# Nanobody design against flagellar biosynthesis protein FliA

Target, FliA from Eubacteriales (possibly a single domain): MLPVWLLLMLNGLFVSLRLTGGEGSFPRPLKAEEERACLEAMAAGDPEARDRLIEHNLRLVAHIVKKYYTPNGDQDDLISIGTIGLIKGITTFKSDKQVRLATYASRCIENAILSQQTFYLSMWLIAPT

Starting binder, a 118-residue nanobody: QVQLQESGGGLVQAGGSLRLSCAASGTTYESFYSGWYRQAPGKERELVAGIDIFGDTDYADSVKSRFTISRDNAKNTVYLQMNSLKPEDTAVYYCAADYKDSSVRRYWGQGTQVTVSS

Predicted structure:
């Protein structure tokens, strides 16, 4: 179950994307030193560090999902799927790789979107009418 | 293969300015983070300035207000404008960039020497 603060921020992201098509009102990405500190704190078991990493990367979800918008697609579904991918990216990130979190998480977000689209296509192809 | 090429280094007197360039080749992907690092003799490599895909910048305290990082996506090039240079800015400057292509990794340039004389 997603925490209430994340649901509120996702709702704000949905509204912002529908009204402006932009990401400008969300928290800016963490600076390199802040990101490193949050990753270390999360590895030590601090749940607020994990939430902070999610919060400061919601702009990344918005940025990535725009590539996959379709005229008939459900944008809220893409944002939700992308956020799941972000959370997976944050929880699986290995800080010893030297890359910033956003680079790794962007791949996880895209993989989540593409995996979900492939799953829906497979269900339609094999579902009885 | 992604390759990063630095240019613009050299010898300059204290108070002077230099502009470093980092041109990327071998990719059509946008970088998610680009930065300039420096390493003085006997010291560890340190972040000088970074810029992310949204254009948000981050600077080391020692260079804040004197250095400016910028990006030209059309030329696939990242710049570091260095003003009011001090002898303690003397170092080898390295460009780095993160890409999410088939392997999520950071790429490094070969480095360019910046020497600030008093």
């Amino acid at each position: 179950m997603l925490p209430v603060w994340l649901l509120l921020m996702l709702n704000g992201l949905f509204v912002s994307l529908r009204l402006t098509g932009g990401e400008g009102s969300f928290p800016r990405p963490l600076k390199a030193e802040e990101e490193r500190a949050c990753l270390e704190a999360m590895a030590a078991g601090d749940p607020e560090a994990r939430d902070r990493l999610i919060e400061h990367n919601l702009r990344l979800v918005a940025h990535i999902v725009k590539k996959y918008y379709t005229p008939n697609g459900d944008q809220d579904d893409l944002i939700s799927i992308g956020t799941i991918g972000l959370i997976k990216g944050i929880t699986t990130f290995k800080s010893d790789k030297q890359v910033r979190l956003a680079t790794y998480a962007s791949r996880c977000i895209e993989n989540a979107i593409l995996s979900q689209q492939t799953f829906y296509l497979s269900m339609w192809l094999i579902a009885p009418t | 293969q992604v390759q990063l090429q630095e240019s613009g280094g050299g010898l300059v007197q204290a108070g002077g300015s230099l502009r470093l360039s980092c041109a990327a080749s071998g990719t059509t992907y946008e970088s998610f983070y680009s930065g300039w690092y420096r390493q003085a003799p006997g010291k560890e490599r340190e972040l000088v300035a970074g810029i992310d895909i949204f254009g948000d910048t981050d600077y080391a305290d020692s260079v804040k207000s004197r250095f400016t990082i910028s990006r030209d996506n059309a030329k696939n090039t990242v710049y570091l404008q260095m003003n009011s240079l001090k002898p303690e800015d003397t170092a080898v400057y390295y460009c780095a960039a993160d890409y999410k292509d088939s392997s999520v990794r950071r790429y490094w340039g070969q480095g360019t020497q910046v020497t600030v004389s008093s």

The site combined FliA's helical residues around Arg59–Lys67 and Ala102–Glu110 with loop residues around Pro29 and Val99. Rich in basic side chains, it also offered nonpolar surface, and all three of the nanobody's binding loops (CDR1, CDR2 and CDR3) reached it.

All structures and binding outcomes here were computed, not measured. Residues are numbered sequentially along each chain, without an antibody numbering scheme. Each mutant changed only the nanobody and was compared with the reference, the best design up to that point.

## 1. Asp56Phe

Asp56Phe, in CDR2, increased predicted affinity. The aspartate had formed a salt bridge with FliA's Arg59. Phenylalanine instead packed against FliA's Arg28, Pro29 and Arg59, while the neighbouring binder residue Phe54 lost touch with Pro29. Aromatic rings can lie against proline and arginine, and this broader contact probably outweighed the lost charge pair. The mutant became the reference.

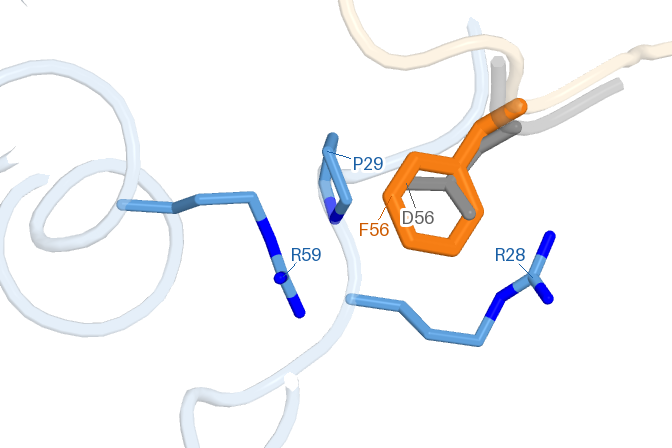
Asp56Phe beside FliA's Arg28, Pro29 and Arg59, with the old side chain in gray, the new one in orange and target residues in blue. Only one of the repeated predictions is pictured each time, with dashes for its possible hydrogen bonds; some don't hold up in repeat predictions, and the text doesn't count them.

## 2. Tyr33His, Asp52Pro, Val104Ala

The mutant carrying Tyr33His, Asp52Pro and Val104Ala underperformed in silico and was dropped. Tyr33 in CDR1 had rested on FliA's Arg100, and Val104 in CDR3 on its Thr103, Tyr104 and Arg107. The nanobody now bound differently: His33 met FliA's Ser115, Thr118 and Phe119, Pro52 in CDR2 also lay against Phe119, and Ala104 made no lasting contact.

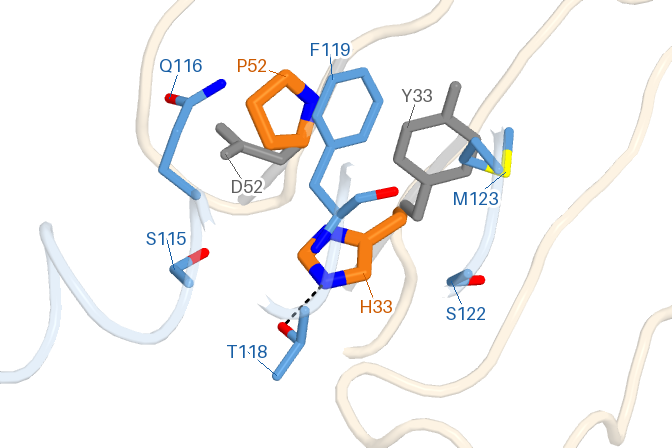
Tyr33His and Asp52Pro near FliA's Ser115, Thr118 and Phe119, with the designs superimposed.

## 3. Tyr33Gly

Tyr33Gly was predicted to weaken binding greatly. Glycine removed the ring that had lain against FliA's Arg100, and the nanobody could no longer be placed reliably. Since this was the only change, Tyr33 appeared important, whether through that contact or by supporting its loop. The reference kept tyrosine.

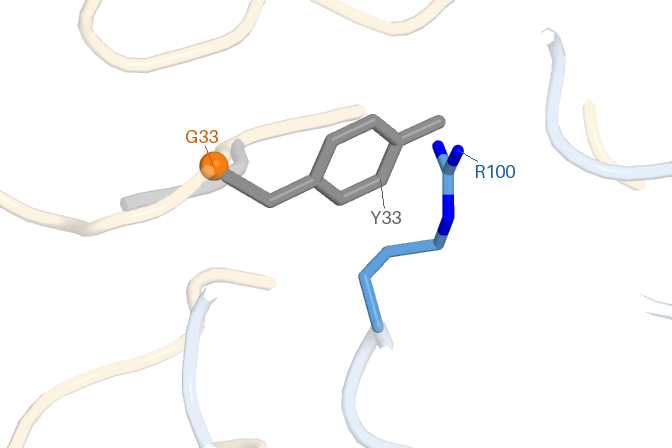
Tyr33Gly beside FliA's Arg100, with the designs superimposed.

## 4. Tyr33Gly, Phe54Gly

With Tyr33Gly and Phe54Gly together, predicted affinity decreased, and the reference stood. Besides the Tyr33 contact, the mutant lost the CDR2 ring that had covered FliA's Arg59, Leu60 and His63. It settled elsewhere, with the glycines only grazing FliA's Met1 and Thr91. The contacts did not explain why the loss was milder than with Tyr33Gly alone.

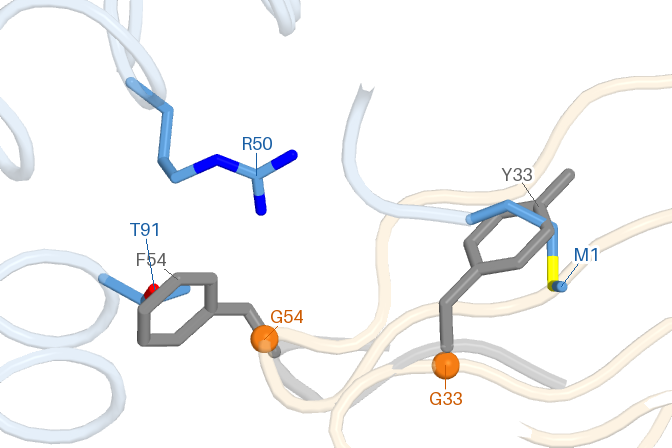
Phe54Gly and Tyr33Gly near FliA's Met1, Arg50 and Thr91, with the designs superimposed.

## 5. Phe32Leu, Asp98Glu

Combining Phe32Leu and Asp98Glu lowered predicted affinity sharply. Phe32 in CDR1 had touched FliA's Leu60, Ile64, Thr103 and Ser106, while Asp98 in CDR3 had hydrogen-bonded to the target's Thr103 and Arg100 backbone. Both changes preserved chemical character but altered shape, and no dependable binding orientation emerged. Neither could be blamed alone, and the pair was set aside.

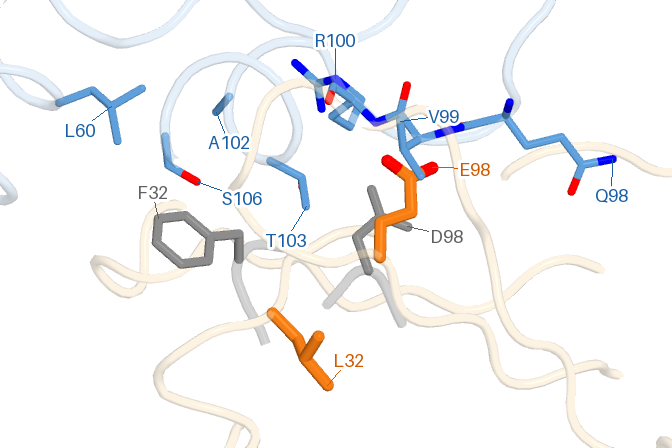
Asp98Glu and Phe32Leu near FliA's Leu60, Arg100, Thr103 and Ser106, with the designs superimposed.

## 6. Phe54His, Phe56Tyr, Val104Ile

Phe54His, Phe56Tyr and Val104Ile together underperformed badly in silico and were discarded. They made the CDR2 rings over FliA's Pro29 and Arg59 region more polar and enlarged the side chain facing its Tyr104. Either polarity or crowding might have mattered, but the predicted complex was too uncertain to tell.

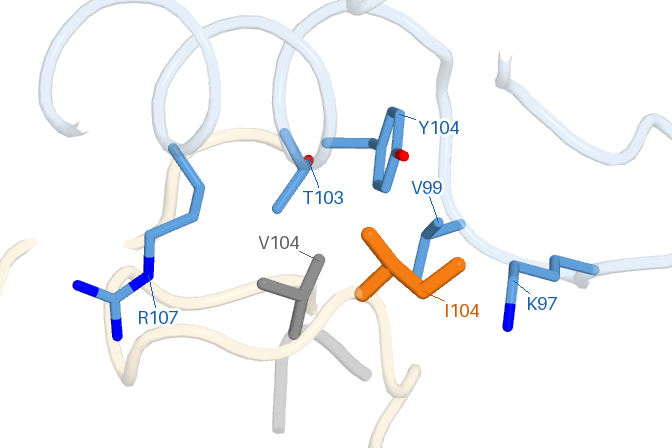
Val104Ile beside FliA's Thr103, Tyr104 and Arg107, with the designs superimposed.

## 7. Tyr33Gly, Asp58Pro, Ser102His

For Tyr33Gly with Asp58Pro and Ser102His, predicted affinity fell steeply, with no reliable placement on the target. Asp58 in CDR2 had touched FliA's Lys31 and hydrogen-bonded to the Ala32 backbone, which a proline side chain cannot do. Ser102 in CDR3 had only brushed FliA's Arg107. Tyr33Gly alone could account for the loss, so little was learned about the others. None was kept.

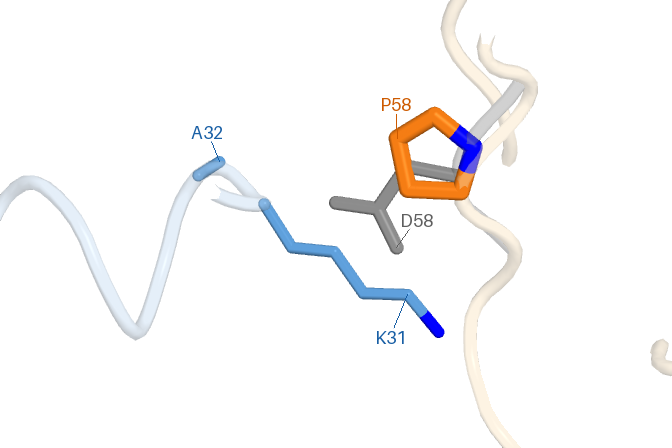
Asp58Pro beside FliA's Lys31 and Ala32, with the designs superimposed.

## 8. Phe56Met

Phe56Met was predicted to weaken binding markedly. Methionine retained contact with FliA's Pro29 but lost Arg28 and Arg59. Being hydrophobic was apparently not enough: a flat ring seemed to span this patch better than a flexible chain. Phe56 stayed.

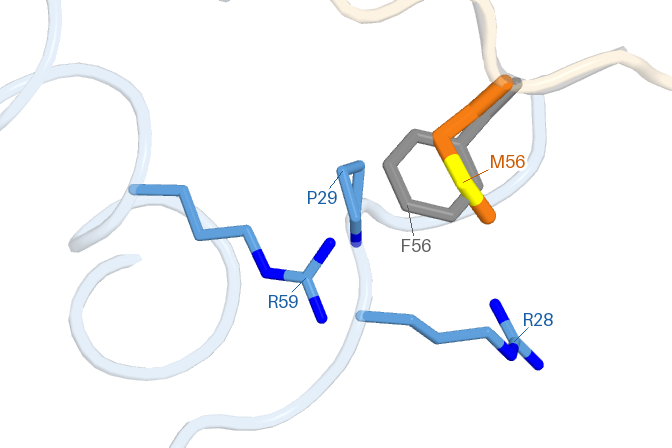
Phe56Met beside FliA's Arg28, Pro29 and Arg59.

## 9. Ile53Leu, Asp98Glu, Ser102Asp

The combination of Ile53Leu, Asp98Glu and Ser102Asp outperformed the reference in silico and replaced it. In CDR2, Leu53 packed against FliA's His63, which isoleucine had only grazed. The longer Glu98 kept the earlier hydrogen bonds and added packing against FliA's Arg100, and Asp102 formed a salt bridge with its Arg107. Meanwhile, binder Phe32 lost contact with FliA's Leu60 and Ile64.

Any of the changes could have contributed. Glutamate at 98 was evidently tolerated here, which cast suspicion on Phe32Leu in mutant 5.

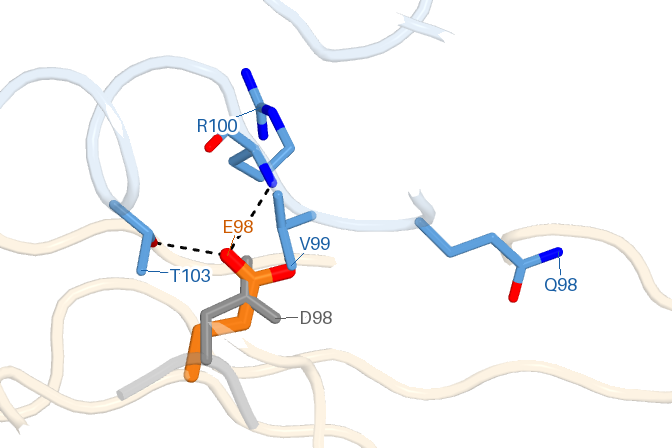
Asp98Glu beside FliA's Val99, Arg100 and Thr103.

## 10. Phe32Ile, Tyr99Trp

Predicted affinity increased with Phe32Ile and Tyr99Trp, and this mutant became the reference. Phe32 had been touching FliA's Thr103 and Ser106. Isoleucine lay against Ala102 and Thr103, and binder Lys100 gained contact with the target's Ser106. In CDR3, Trp99 only skimmed FliA's Thr103, as tyrosine had. The contacts suggested a better fit around position 32, although the two changes were never separated.

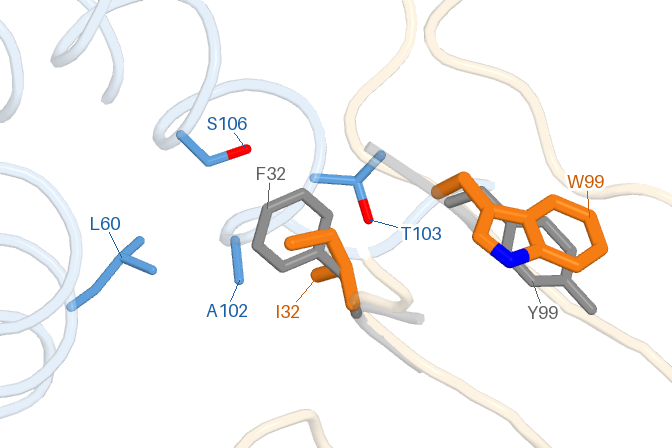
Phe32Ile and Tyr99Trp near FliA's Ala102, Thr103 and Ser106.

## 11. Phe56Arg, Lys100Arg

Phe56Arg with Lys100Arg decreased predicted affinity and was not retained. Arg56 still touched FliA's Pro29, but lost Arg59 and brought positive charge near Arg28. In CDR3, the new Arg100 kept lysine's salt bridge with FliA's Glu110 and stayed near its Lys67, while trading contact with Ser106 for Ile64. Binder Glu30 also lost a salt bridge with that Lys67. Repulsion and lost packing plausibly outweighed the relief of binder Lys64 moving away from FliA's Lys31.

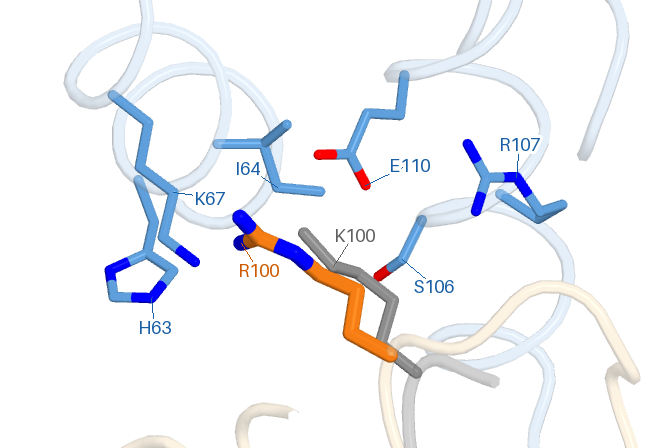
Lys100Arg beside FliA's Ile64, Lys67, Ser106 and Glu110.

## 12. Tyr33Met, Asp102Glu, Arg106Phe

Together, Tyr33Met, Asp102Glu and Arg106Phe were predicted to weaken binding severely, leaving the reference in place. They removed the ring against FliA's Arg100, lengthened the acid paired with its Arg107, and replaced the CDR3 arginine touching its Gln98. No trustworthy complex resulted. Losing Tyr33 was a plausible cause, though not the only candidate.

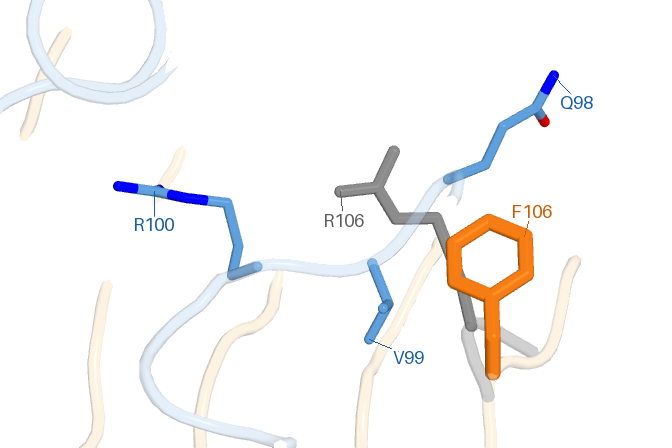
Arg106Phe near FliA's Gln98, Val99 and Arg100, with the designs superimposed.

## 13. Ile32Tyr, Asp52Thr, Asp58Gly

A mutant with Ile32Tyr, Asp52Thr and Asp58Gly fell far below the reference in silico and was rejected. Its position on FliA was uncertain. Tyrosine may have crowded the target's Ala102 and Thr103, and Gly58 lacked the side chain that had reached its Lys31 and Ala32. Asp52 had made only glancing contact with FliA's Pro29.

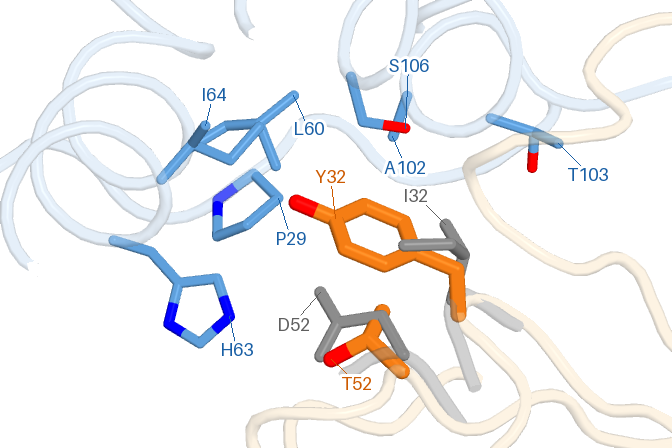
Ile32Tyr and Asp52Thr near FliA's Pro29, Ala102 and Thr103, with the designs superimposed.

## 14. Asp58Asn, Glu98Asn, Arg106Phe

Asp58Asn, Glu98Asn and Arg106Phe produced a large decrease in predicted affinity, so none was carried forward. The mutant lost acids beside FliA's Lys31 and Arg100, along with the arginine against its Gln98, and had no well-defined binding orientation. Asparagine can hydrogen-bond but is neutral, so charge may have mattered, as might the shorter reach at 98.

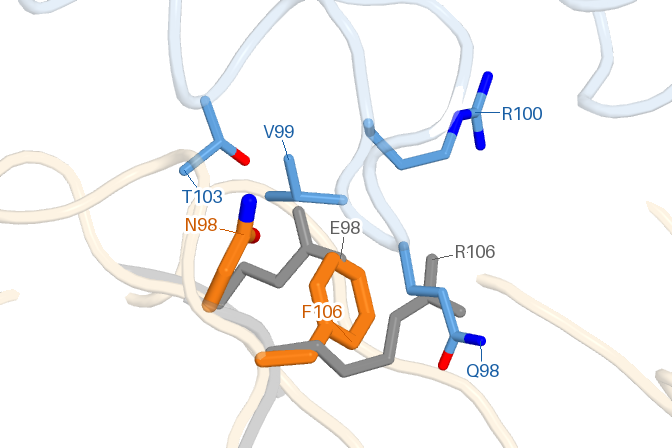
Glu98Asn and Arg106Phe near FliA's Gln98, Arg100 and Thr103, with the designs superimposed.

## 15. Tyr33Ile, Phe54Val

Tyr33Ile paired with Phe54Val underperformed by a wide margin in silico and was abandoned. Tyr33 had covered FliA's Arg100, and Phe54 its Pro29, Arg59, Leu60 and His63. The replacements were hydrophobic but smaller and branched, and probably could not supply the same broad faces. The nanobody's placement became unreliable.

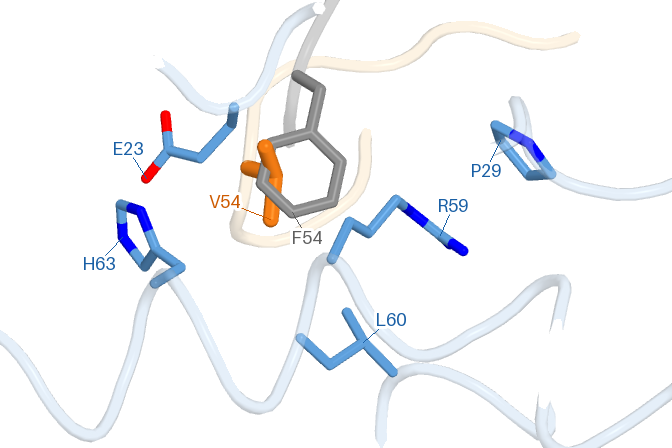
Phe54Val beside FliA's Pro29, Arg59, Leu60 and His63.

## 16. Ile32Val, Arg105Ser

With Ile32Val and Arg105Ser, predicted affinity decreased. Valine touched FliA's Ala102 and Thr103 just as isoleucine had, and position 105 in CDR3 remained in marginal contact with its Val99. The unchanged partners offered no explanation, though valine may have filled the space less fully. The reference was kept.

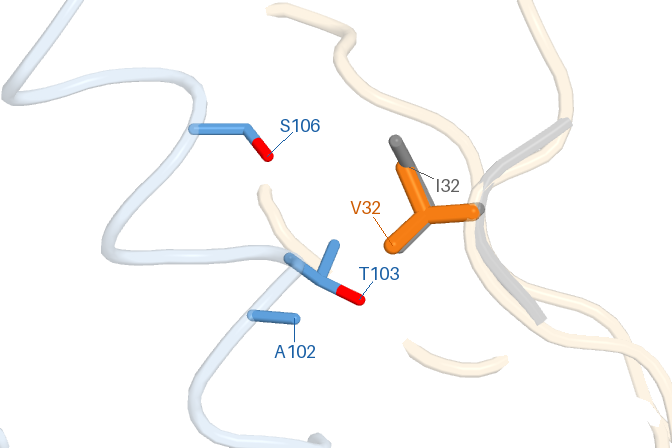
Ile32Val beside FliA's Ala102, Thr103 and Ser106.

## 17. Tyr33His, Phe54Val, Arg106Lys

Tyr33His, Phe54Val and Arg106Lys were jointly predicted to weaken binding greatly and were not adopted. Histidine offered FliA's Arg100 a smaller, more polar ring, valine shrank the side chain facing its Leu60 and His63, and lysine preserved the charge near its Gln98. No convincing complex formed, consistent with earlier mutants lacking Tyr33 or Phe54.

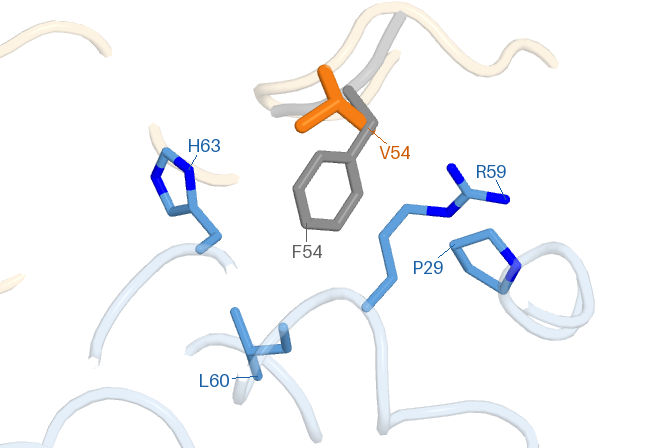
Phe54Val near FliA's Pro29, Arg59, Leu60 and His63, with the designs superimposed.

## 18. Ile32Lys

Ile32Lys sharply decreased predicted affinity. Isoleucine had fitted against FliA's Ala102 and Thr103, whereas lysine found no steady partner and the nanobody shifted to another orientation. A long, positive side chain probably suited neither this small nonpolar patch nor its basic surroundings. Ile32 was retained.

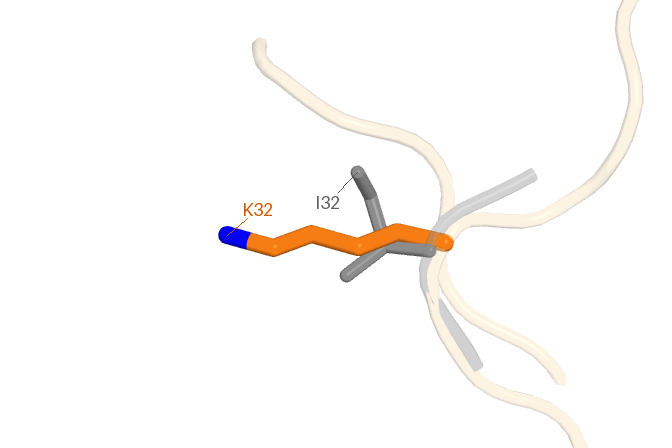
Ile32Lys with the designs superimposed and no FliA residue close enough to draw.

## The final design

The best design was mutant 10, which carried Phe32Ile, Ile53Leu, Asp56Phe, Asp98Glu, Tyr99Trp and Ser102Asp. It far outperformed the starting nanobody in silico, and its interface was predicted with confidence.

Final sequence: QVQLQESGGGLVQAGGSLRLSCAASGTTYESIYSGWYRQAPGKERELVAGIDLFGFTDYADSVKSRFTISRDNAKNTVYLQMNSLKPEDTAVYYCAAEWKDDSVRRYWGQGTQVTVSS

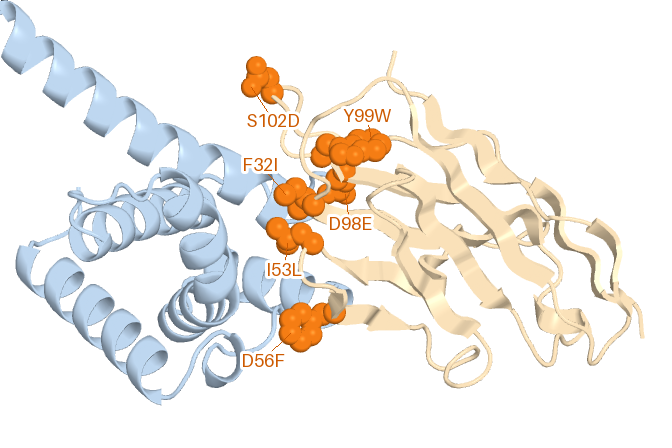
The final complex, with FliA in pale blue, the nanobody in pale orange and side chains that differ from the start as orange spheres.

## What FliA wants from a binder

The predictions favored aromatic rings against the target's arginines and proline: binder Tyr33 on FliA's Arg100, Phe56 across its Arg28, Pro29 and Arg59, and Phe54 extending to its Leu60 and His63. Single changes supported positions 33 and 56, whereas Phe54 was only replaced in combinations. Aliphatic side chains completed the packing, with binder Ile32 on FliA's Ala102 and Thr103, Leu53 on its His63 and Val104 on its Thr103 and Tyr104.

Around these, the favored design matched basic target regions with acids. Binder Glu30 and Asp102 formed salt bridges with FliA's Lys67 and Arg107, while Asp58 and Glu98 hydrogen-bonded to the target backbone at Ala32 and Arg100. Binder Lys100 complemented FliA's Glu110. Charge pairing was not always preferred, since phenylalanine outperformed aspartate in silico at 56.

The predictions argued against removing the aromatic rings at 33, 54 and 56 and against positive charge at 32 or 56. With less certainty, because other changes always came along, they also disfavored giving up the acids at 58 and 98.